The target is a Nif11 domain-containing protein from Bacteroidota, possibly just one domain of it: MAIDKAITFVKRATSESDFRKACYRAPSRESLLEEKGFTEVEFDDAINMQLVKCQTYEQAEVYQQIRMWFLSL

The starting binder is a 120-residue nanobody: QGQLVESGGGLVQPGGSLRLSCADAGSISRAAALGWYRQAPGKERELVARIMILGDIDYADFVKGRFTISRDNAKSTLYLQMNSLKPEDTAMYYCAKKEVISTTSAKEYWGQGTRVTVSA

In silico complex, binder last:
């Protein structure tokens, strides 16, 4: 389980609509994380790493929406 | 909170149209996902259309441009416009909302369903 995999996941989720749709079709969030090879803690860390780089509220809102999307999986 | 009520179903001839509505006593504006699902007799429930929090809209393959999902946040209502209806579209149609309820969880709410029958 690795933070680098979670960072890649967050970047894809931010930029790729088809990726987000595919994740939502997974049997469960637990099975998706097992497949992708990172943990919910590593996901949260990856989101926070992106949030600290944001220079605008609009940029940060994207990552907050990605967090909400992930929690809904 | 999250009580969903579908309406707009009925009997229609092939090629006809129906507009389904799903009213929520709460609010749909911050839902992480809003969707329509259907279940025909003897079949498993299947996705018809979904709006996700970033604005993504995901249609099942069988829709092929015949149905359009939309929302009106002010009225707290989700819609499904169904055109070019076929007998195989006959099913109970359900709306669903997925709402983040904590920093670690989400809850799924379902309506009771509205029946659509497409028959000559």
């Amino acid at each position: 389980m690795a933070i680098d995999k979670a960072i890649t996941f967050v970047k894809r989720a931010t930029s790729e609509s088809d990726f987000r749709k595919a994740c939502y079709r997974a049997p469960s969030r637990e099975s998706l994380l097992e497949e992708k090879g990172f943990t919910e803690v590593e996901f949260d860390d990856a989101i926070n790493m992106q949030l600290v780089k944001c220079q605008t509220y609009e940029q940060a809102e994207v990552y907050q929406q990605i967090r909400m999307w992930f929690l809904s999986l | 909170q999250g009580q969903l009520v579908e309406s707009g179903g009925g009997l229609v001839q092939p090629g006809g149209s129906l507009r389904l509505s799903c009213a929520d006593a709460g609010s749909i504006s911050r839902a992480a996902a809003l969707g329509w699902y259907r279940q025909a007799p003897g079949k498993e429930r299947e996705l018809v259309a979904r709006i996700m929090i970033l604005g993504d809209i995901d249609y099942a393959d069988f829709v092929k441009g015949r149905f359009t999902i939309s929302r009106d946040n002010a009225k707290s209502t989700l819609y499904l416009q169904m055109n070019s209806l076929k007998p195989e579209d006959t099913a109970m149609y359900y709306c669903a909302k997925k709402e983040v309820i904590s920093t670690t969880s989400a809850k799924e709410y379902w309506g009771q369903g509205t029946r659509v029958t497409v028959s000559a």

Numbering runs sequentially along each chain and follows no antibody scheme. All the structures and binding outcomes here are computed, and none has been measured.

The site is mostly helical. On one side, the nanobody's CDR2 meets a basic patch: binder D56 and D58 form salt bridges with target R20 and R25 respectively, while binder R50 and M52 lie against target Y24. On the other side, target Q65, M68, W69, L71 and S72 offer a more hydrophobic surface, covered by binder I53 and L54 from CDR2 and K98 and V100 from CDR3. Each variant is made from the best design so far, which I call the reference, and compared with it.

The first swap is A32G in CDR1, where the alanine only grazes target M68 and S72. Predicted binding improves, and this becomes the reference. Glycine grazes the same pair, but elsewhere binder K98 gains a hydrogen bond to the target L73 backbone and binder D56 loses one to target S17. Glycine may allow a more favorable loop conformation, since its own contacts explain little.

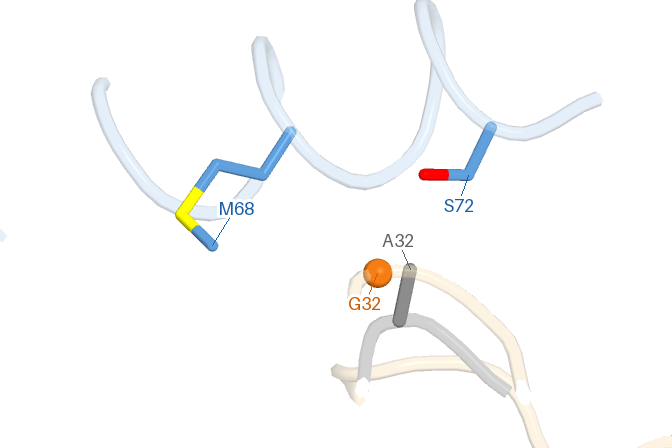
A32G beside target M68 and S72, with the old side chain in gray, the new one in orange and target residues in blue. Throughout, dashed lines are the polar contacts of just the one model drawn; the text follows the consensus of the predictions, so the two can differ.

Next come A33Q and I53Y together. Binder A33 brushes target S72, and I53 rests on target M68 and W69. After these swaps the binder is predicted to bind tighter, so both are kept. Q33 hydrogen-bonds to the target S72 backbone, while Y53 retains the hydrophobic contacts and adds packing and a hydrogen bond with target Q65. A ring with a polar tip plausibly suits that mixed surface, though this variant cannot divide the credit.

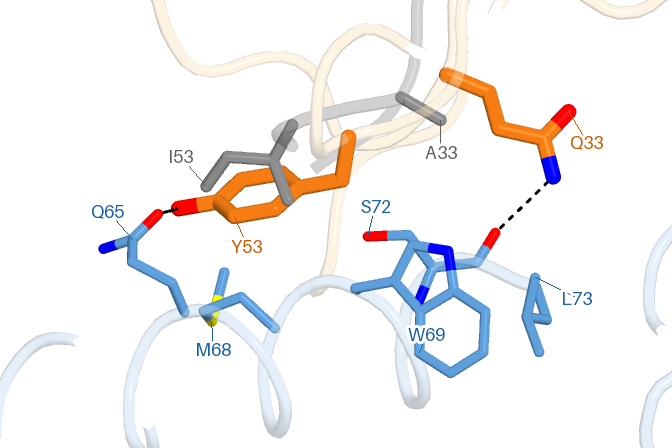
I53Y and A33Q with target Q65, M68, W69, S72 and L73.

Y53I alone replaces the tyrosine that spans target Q65, M68 and W69, leaving binder Q33 in place. Binding is expected to suffer, and the reference stands. Isoleucine still reaches target M68 and W69 but loses Q65, which suggests that the tyrosine's extra reach and hydroxyl contribute in their own right.

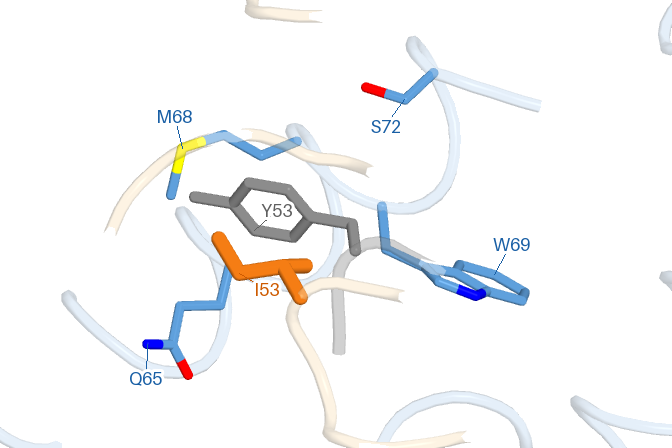
Y53I with target Q65, M68, W69 and S72.

Q33Y with D56K changes two loops. Binder Q33 bonds to the target S72 backbone, while D56 pairs with target R20 and both packs against and hydrogen-bonds to target Y24. The modelled interface is far worse than the reference's. No reliable binding pose emerges, so there are no new contacts to read. Either the bulky ring or the reversed charge could be responsible.

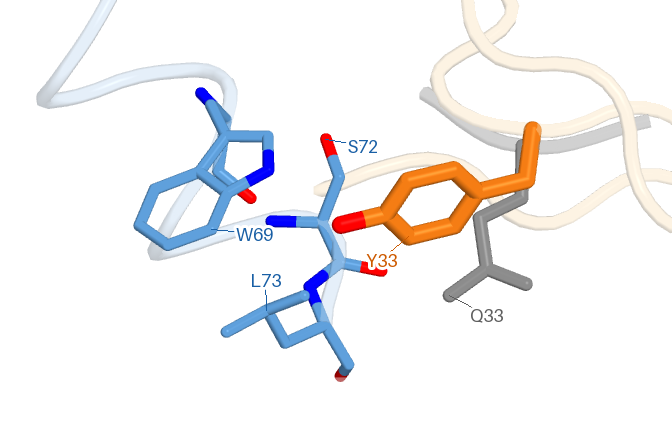
Q33Y, with the variant laid onto the earlier design's pose, near target W69, S72 and L73.

G32R puts a long, charged side chain where glycine just skims target S72. Under this swap, predicted binding is much worse. The binder cannot be placed with confidence, and my guess is that the loop does best with glycine's small size and backbone freedom.

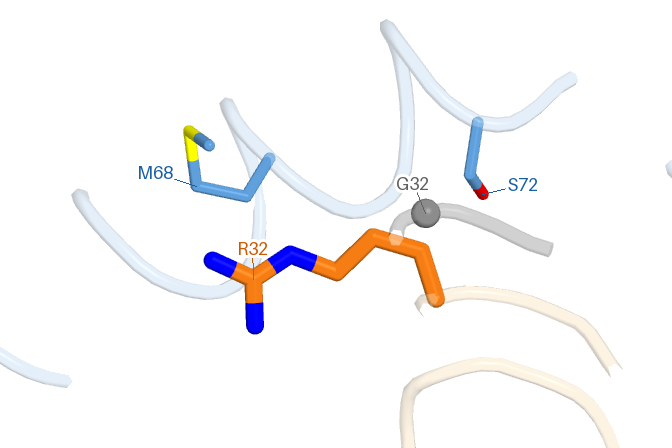
G32R with target M68 and S72.

Now take D58Y with V100T. Binder D58 lies against target Y24 and forms a salt bridge with R25, and binder V100 sits on target M68, L71 and S72. Computed binding is sharply reduced, with no dependable pose. Tyrosine gives up the negative charge and threonine brings a hydroxyl to a largely nonpolar patch, so either could hurt.

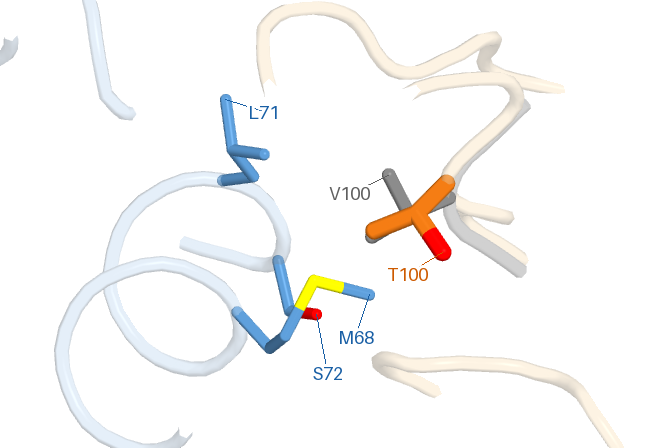
V100T with target M68, L71 and S72.

K98W replaces a CDR3 lysine that lies along target S72 and hydrogen-bonds to the backbone of L73, the end of the target chain shown. The binder is predicted to bind far more loosely, and its position is unresolved. A slim, flexible chain ending in an amine can probably reach that backbone in a way a rigid indole cannot.

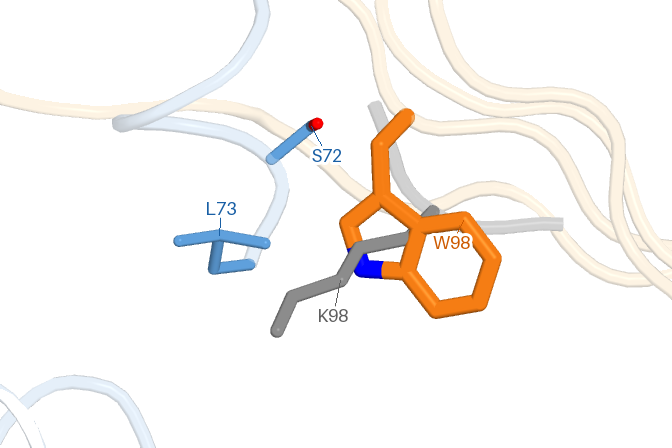
K98W with target S72 and L73.

R50S comes paired with V100I. Binder R50 hydrogen-bonds to the target Y24 backbone, close to the like charge of target R25, while V100 covers target M68, L71 and S72. With both swaps, binding is expected to be badly compromised. I100 keeps the valine's partners, but S50 makes no lasting contact. Binder Q33 also loses its bond to target S72, and binder D56 lets go of target Y24. The arginine may be worth more than its charge repulsion costs, although the larger residue at 100 could also disturb the fit.

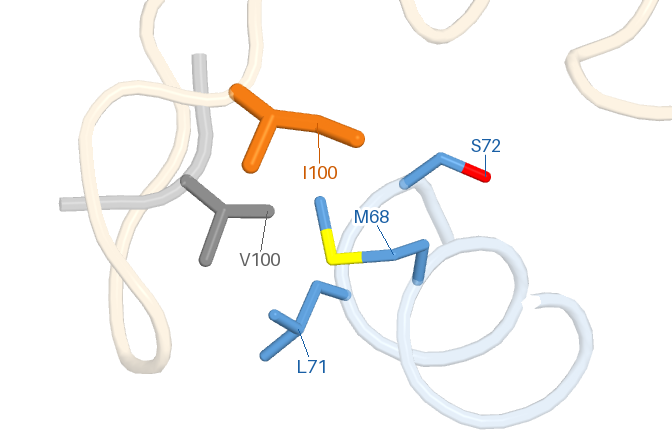
V100I with target M68, L71 and S72.

D56K on its own changes the aspartate that engages target R20 and Y24. The predicted interface falls far below the reference's, with no trustworthy pose. The likely cause is that a salt bridge gives way to two neighboring positive charges. This swap would be enough to account for the earlier result with Q33Y, so that pair says little about tyrosine at 33.

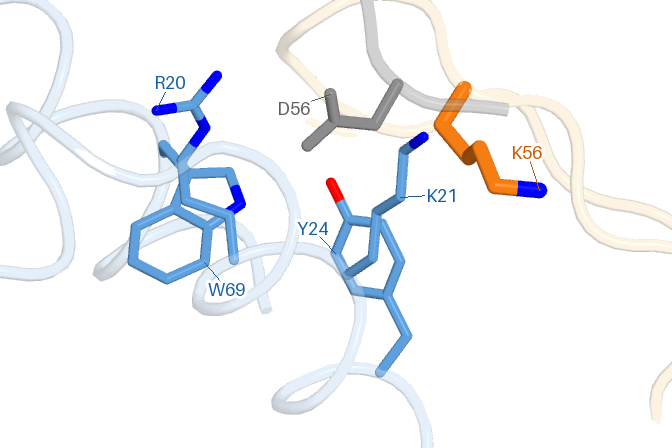
D56K with target R20, K21, Y24 and W69.

G32A with Y53I restores two starting residues, replacing the glycine near target S72 and the tyrosine on target Q65, M68 and W69. Under this pair, modelled binding is much worse. The pose shifts: A32 meets target M68, I53 touches target Q65 and W69 without a hydrogen bond, and binder R50 loses its bond to the target Y24 backbone. Both swaps undo changes favored earlier, so both plausibly contribute.

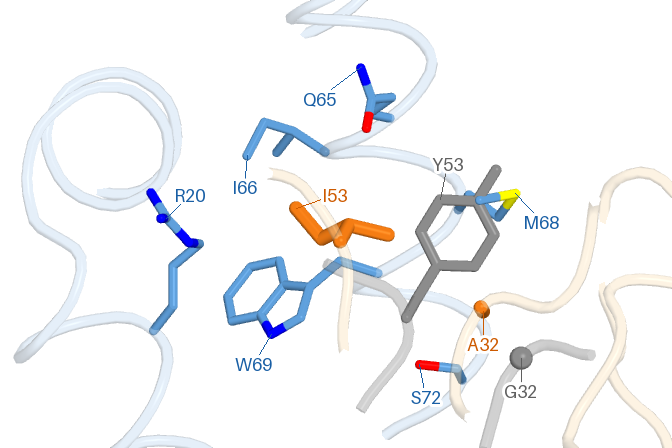
Y53I and G32A with target R20, Q65, I66, M68, W69 and S72.

I57L and T104K sit at the margins. Binder I57 in CDR2 has no consistent target contact, and T104 in CDR3 only brushes target R29. Predicted binding improves, and both swaps join the reference. L57 still has no regular partner and K104 still only brushes target R29, so the contacts do not explain the gain or show which swap supplies it.

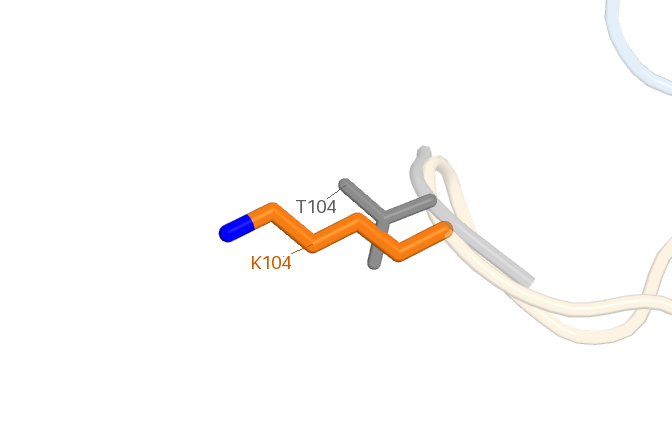
T104K, with no target residue close enough to be drawn.

M52W and Y53Q alter adjacent CDR2 residues, the methionine against target Y24 and the tyrosine across target Q65, M68 and W69. The binder is predicted to hold on far more loosely than the updated reference. W52 spreads over target Y24, W69 and L73, but Q53 keeps only W69, and binder R50 and D58 lose contacts with target Y24. Losing the ring at 53 may be the main cost, or the tryptophan may displace its neighbors.

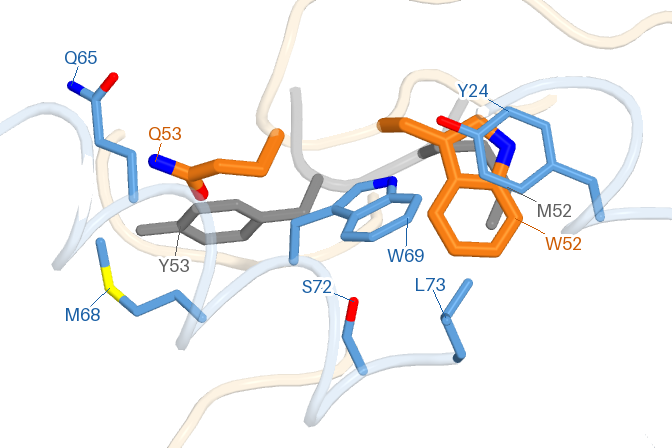
Y53Q and M52W with target Y24, Q65, M68, W69, S72 and L73.

Another variant combines G32R, at the glycine skimming target S72, with D58L, at the aspartate that contacts target Y24 and R25. Binding is expected to be severely weakened. Here R32 does find room against target M68 and S72, while L58 has no salt bridge and hardly reaches target Y24. The lost charge pair probably matters, but G32R is already damaging alone, so the cost of D58L is uncertain.

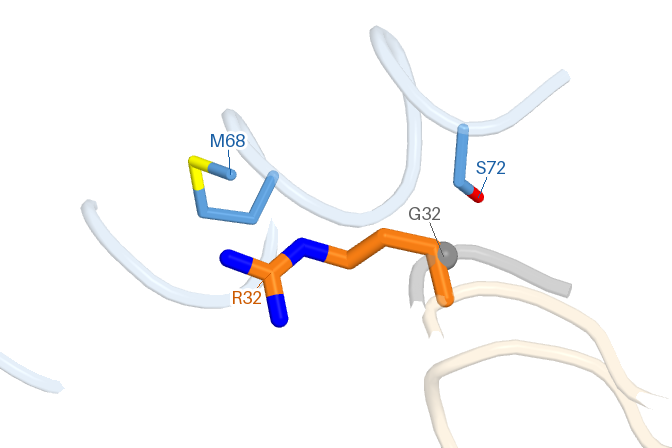
G32R beside target M68 and S72.

Q33Y with Y53G replaces the glutamine bonded to the target S72 backbone and the tyrosine on target Q65, M68 and W69. The computed interface is far poorer than the reference's, and no convincing pose appears. Glycine has no side chain to cover that helix, and tyrosine at 33 may not reproduce the glutamine's bond, but the two effects cannot be separated.

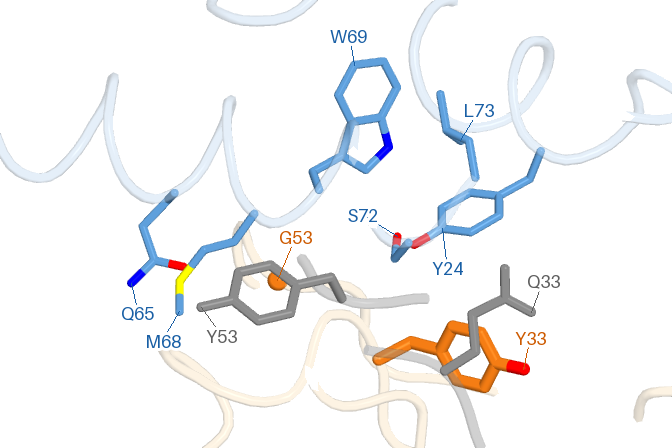
Y53G and Q33Y with target Y24, Q65, M68, W69, S72 and L73.

The G32A and Y53I pair comes up again, now alongside binder L57 and K104. As before, the glycine is near target S72 and the tyrosine covers target Q65, M68 and W69. Predicted binding is much worse. This time A32 only grazes target M68 and S72, and I53 touches all three of the tyrosine's partners, though without the hydrogen bond. Binder K98 moves its backbone bond from target L73 to S72. Touching the same residues is apparently not enough.

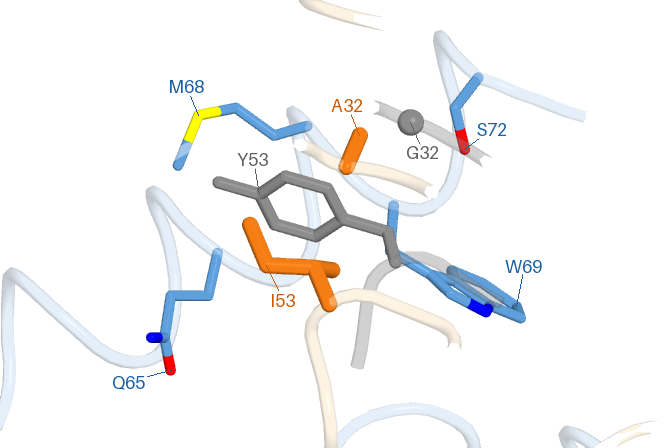
Y53I and G32A with target Q65, M68, W69 and S72.

M52G and S102G put glycines where binder M52 leans on target Y24 and binder S102 lightly touches target L71. Modelled binding is reduced. G52 scarcely reaches target Y24, and G102 has no stable contact. Binder Q33 and R50 now pack against target Y24 while binder D56 loses it, a rearrangement that may only partly make up for the methionine. Added flexibility in CDR3 could also play a part.

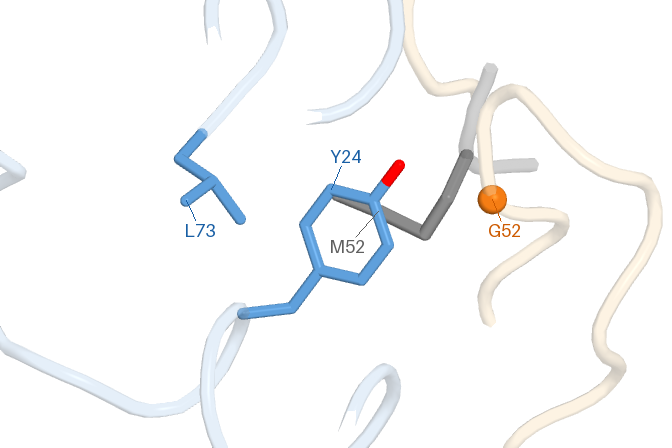
M52G with target Y24 and L73.

Y53I is then made alone on the current reference, again replacing the tyrosine that bonds to target Q65 and lies over M68 and W69. The binder is predicted to bind far more loosely. I53 keeps target M68 and W69 and loses Q65, which again points to the value of the ring and its hydroxyl. The contacts do not show why the penalty is larger in this background.

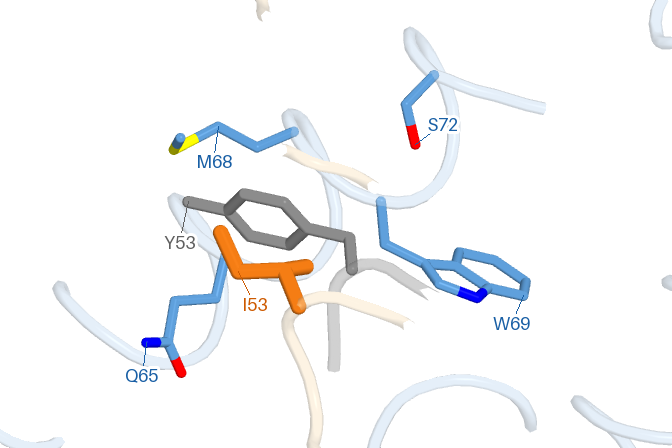
Y53I beside target Q65, M68, W69 and S72.

The best design overall carries A32G, A33Q, I53Y, I57L and T104K. Its predicted binding is far better than the starting design's, and its interface is modelled with confidence. Here is its sequence: QGQLVESGGGLVQPGGSLRLSCADAGSISRAGQLGWYRQAPGKERELVARIMYLGDLDYADFVKGRFTISRDNAKSTLYLQMNSLKPEDTAMYYCAKKEVISTKSAKEYWGQGTRVTVSA

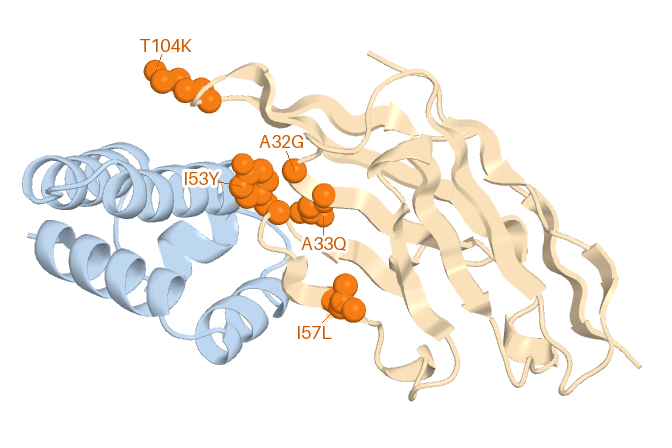
The whole final complex, with the target in pale blue, the binder in pale orange and the side chains that differ from the start as orange spheres.

For this target, the predictions favor a CDR2 that serves both sides of the site. The best-supported choices are tyrosine at binder 53, covering target M68 and W69 while bonding to Q65, and aspartate at binder 56, facing target R20. Binder D58 opposite target R25, and binder R50 and M52 around target Y24, also look worth keeping, though they are only changed in pairs. Binder L54 adds packing on target R20, Q65 and W69 but is never varied.

Toward the target's C-terminus, the models favor glycine at binder 32, flexible hydrogen-bond donors at 33 and 98 for the backbone of target S72 and L73, and a compact hydrophobic residue at binder 100, with the evidence for 33 and 100 again coming from paired swaps. Binder L57 and K104 help as a pair for no visible reason. The predictions argue against a positive charge at binder 56, bulky residues at 32 or 98, and trading the tyrosine at 53 for something smaller.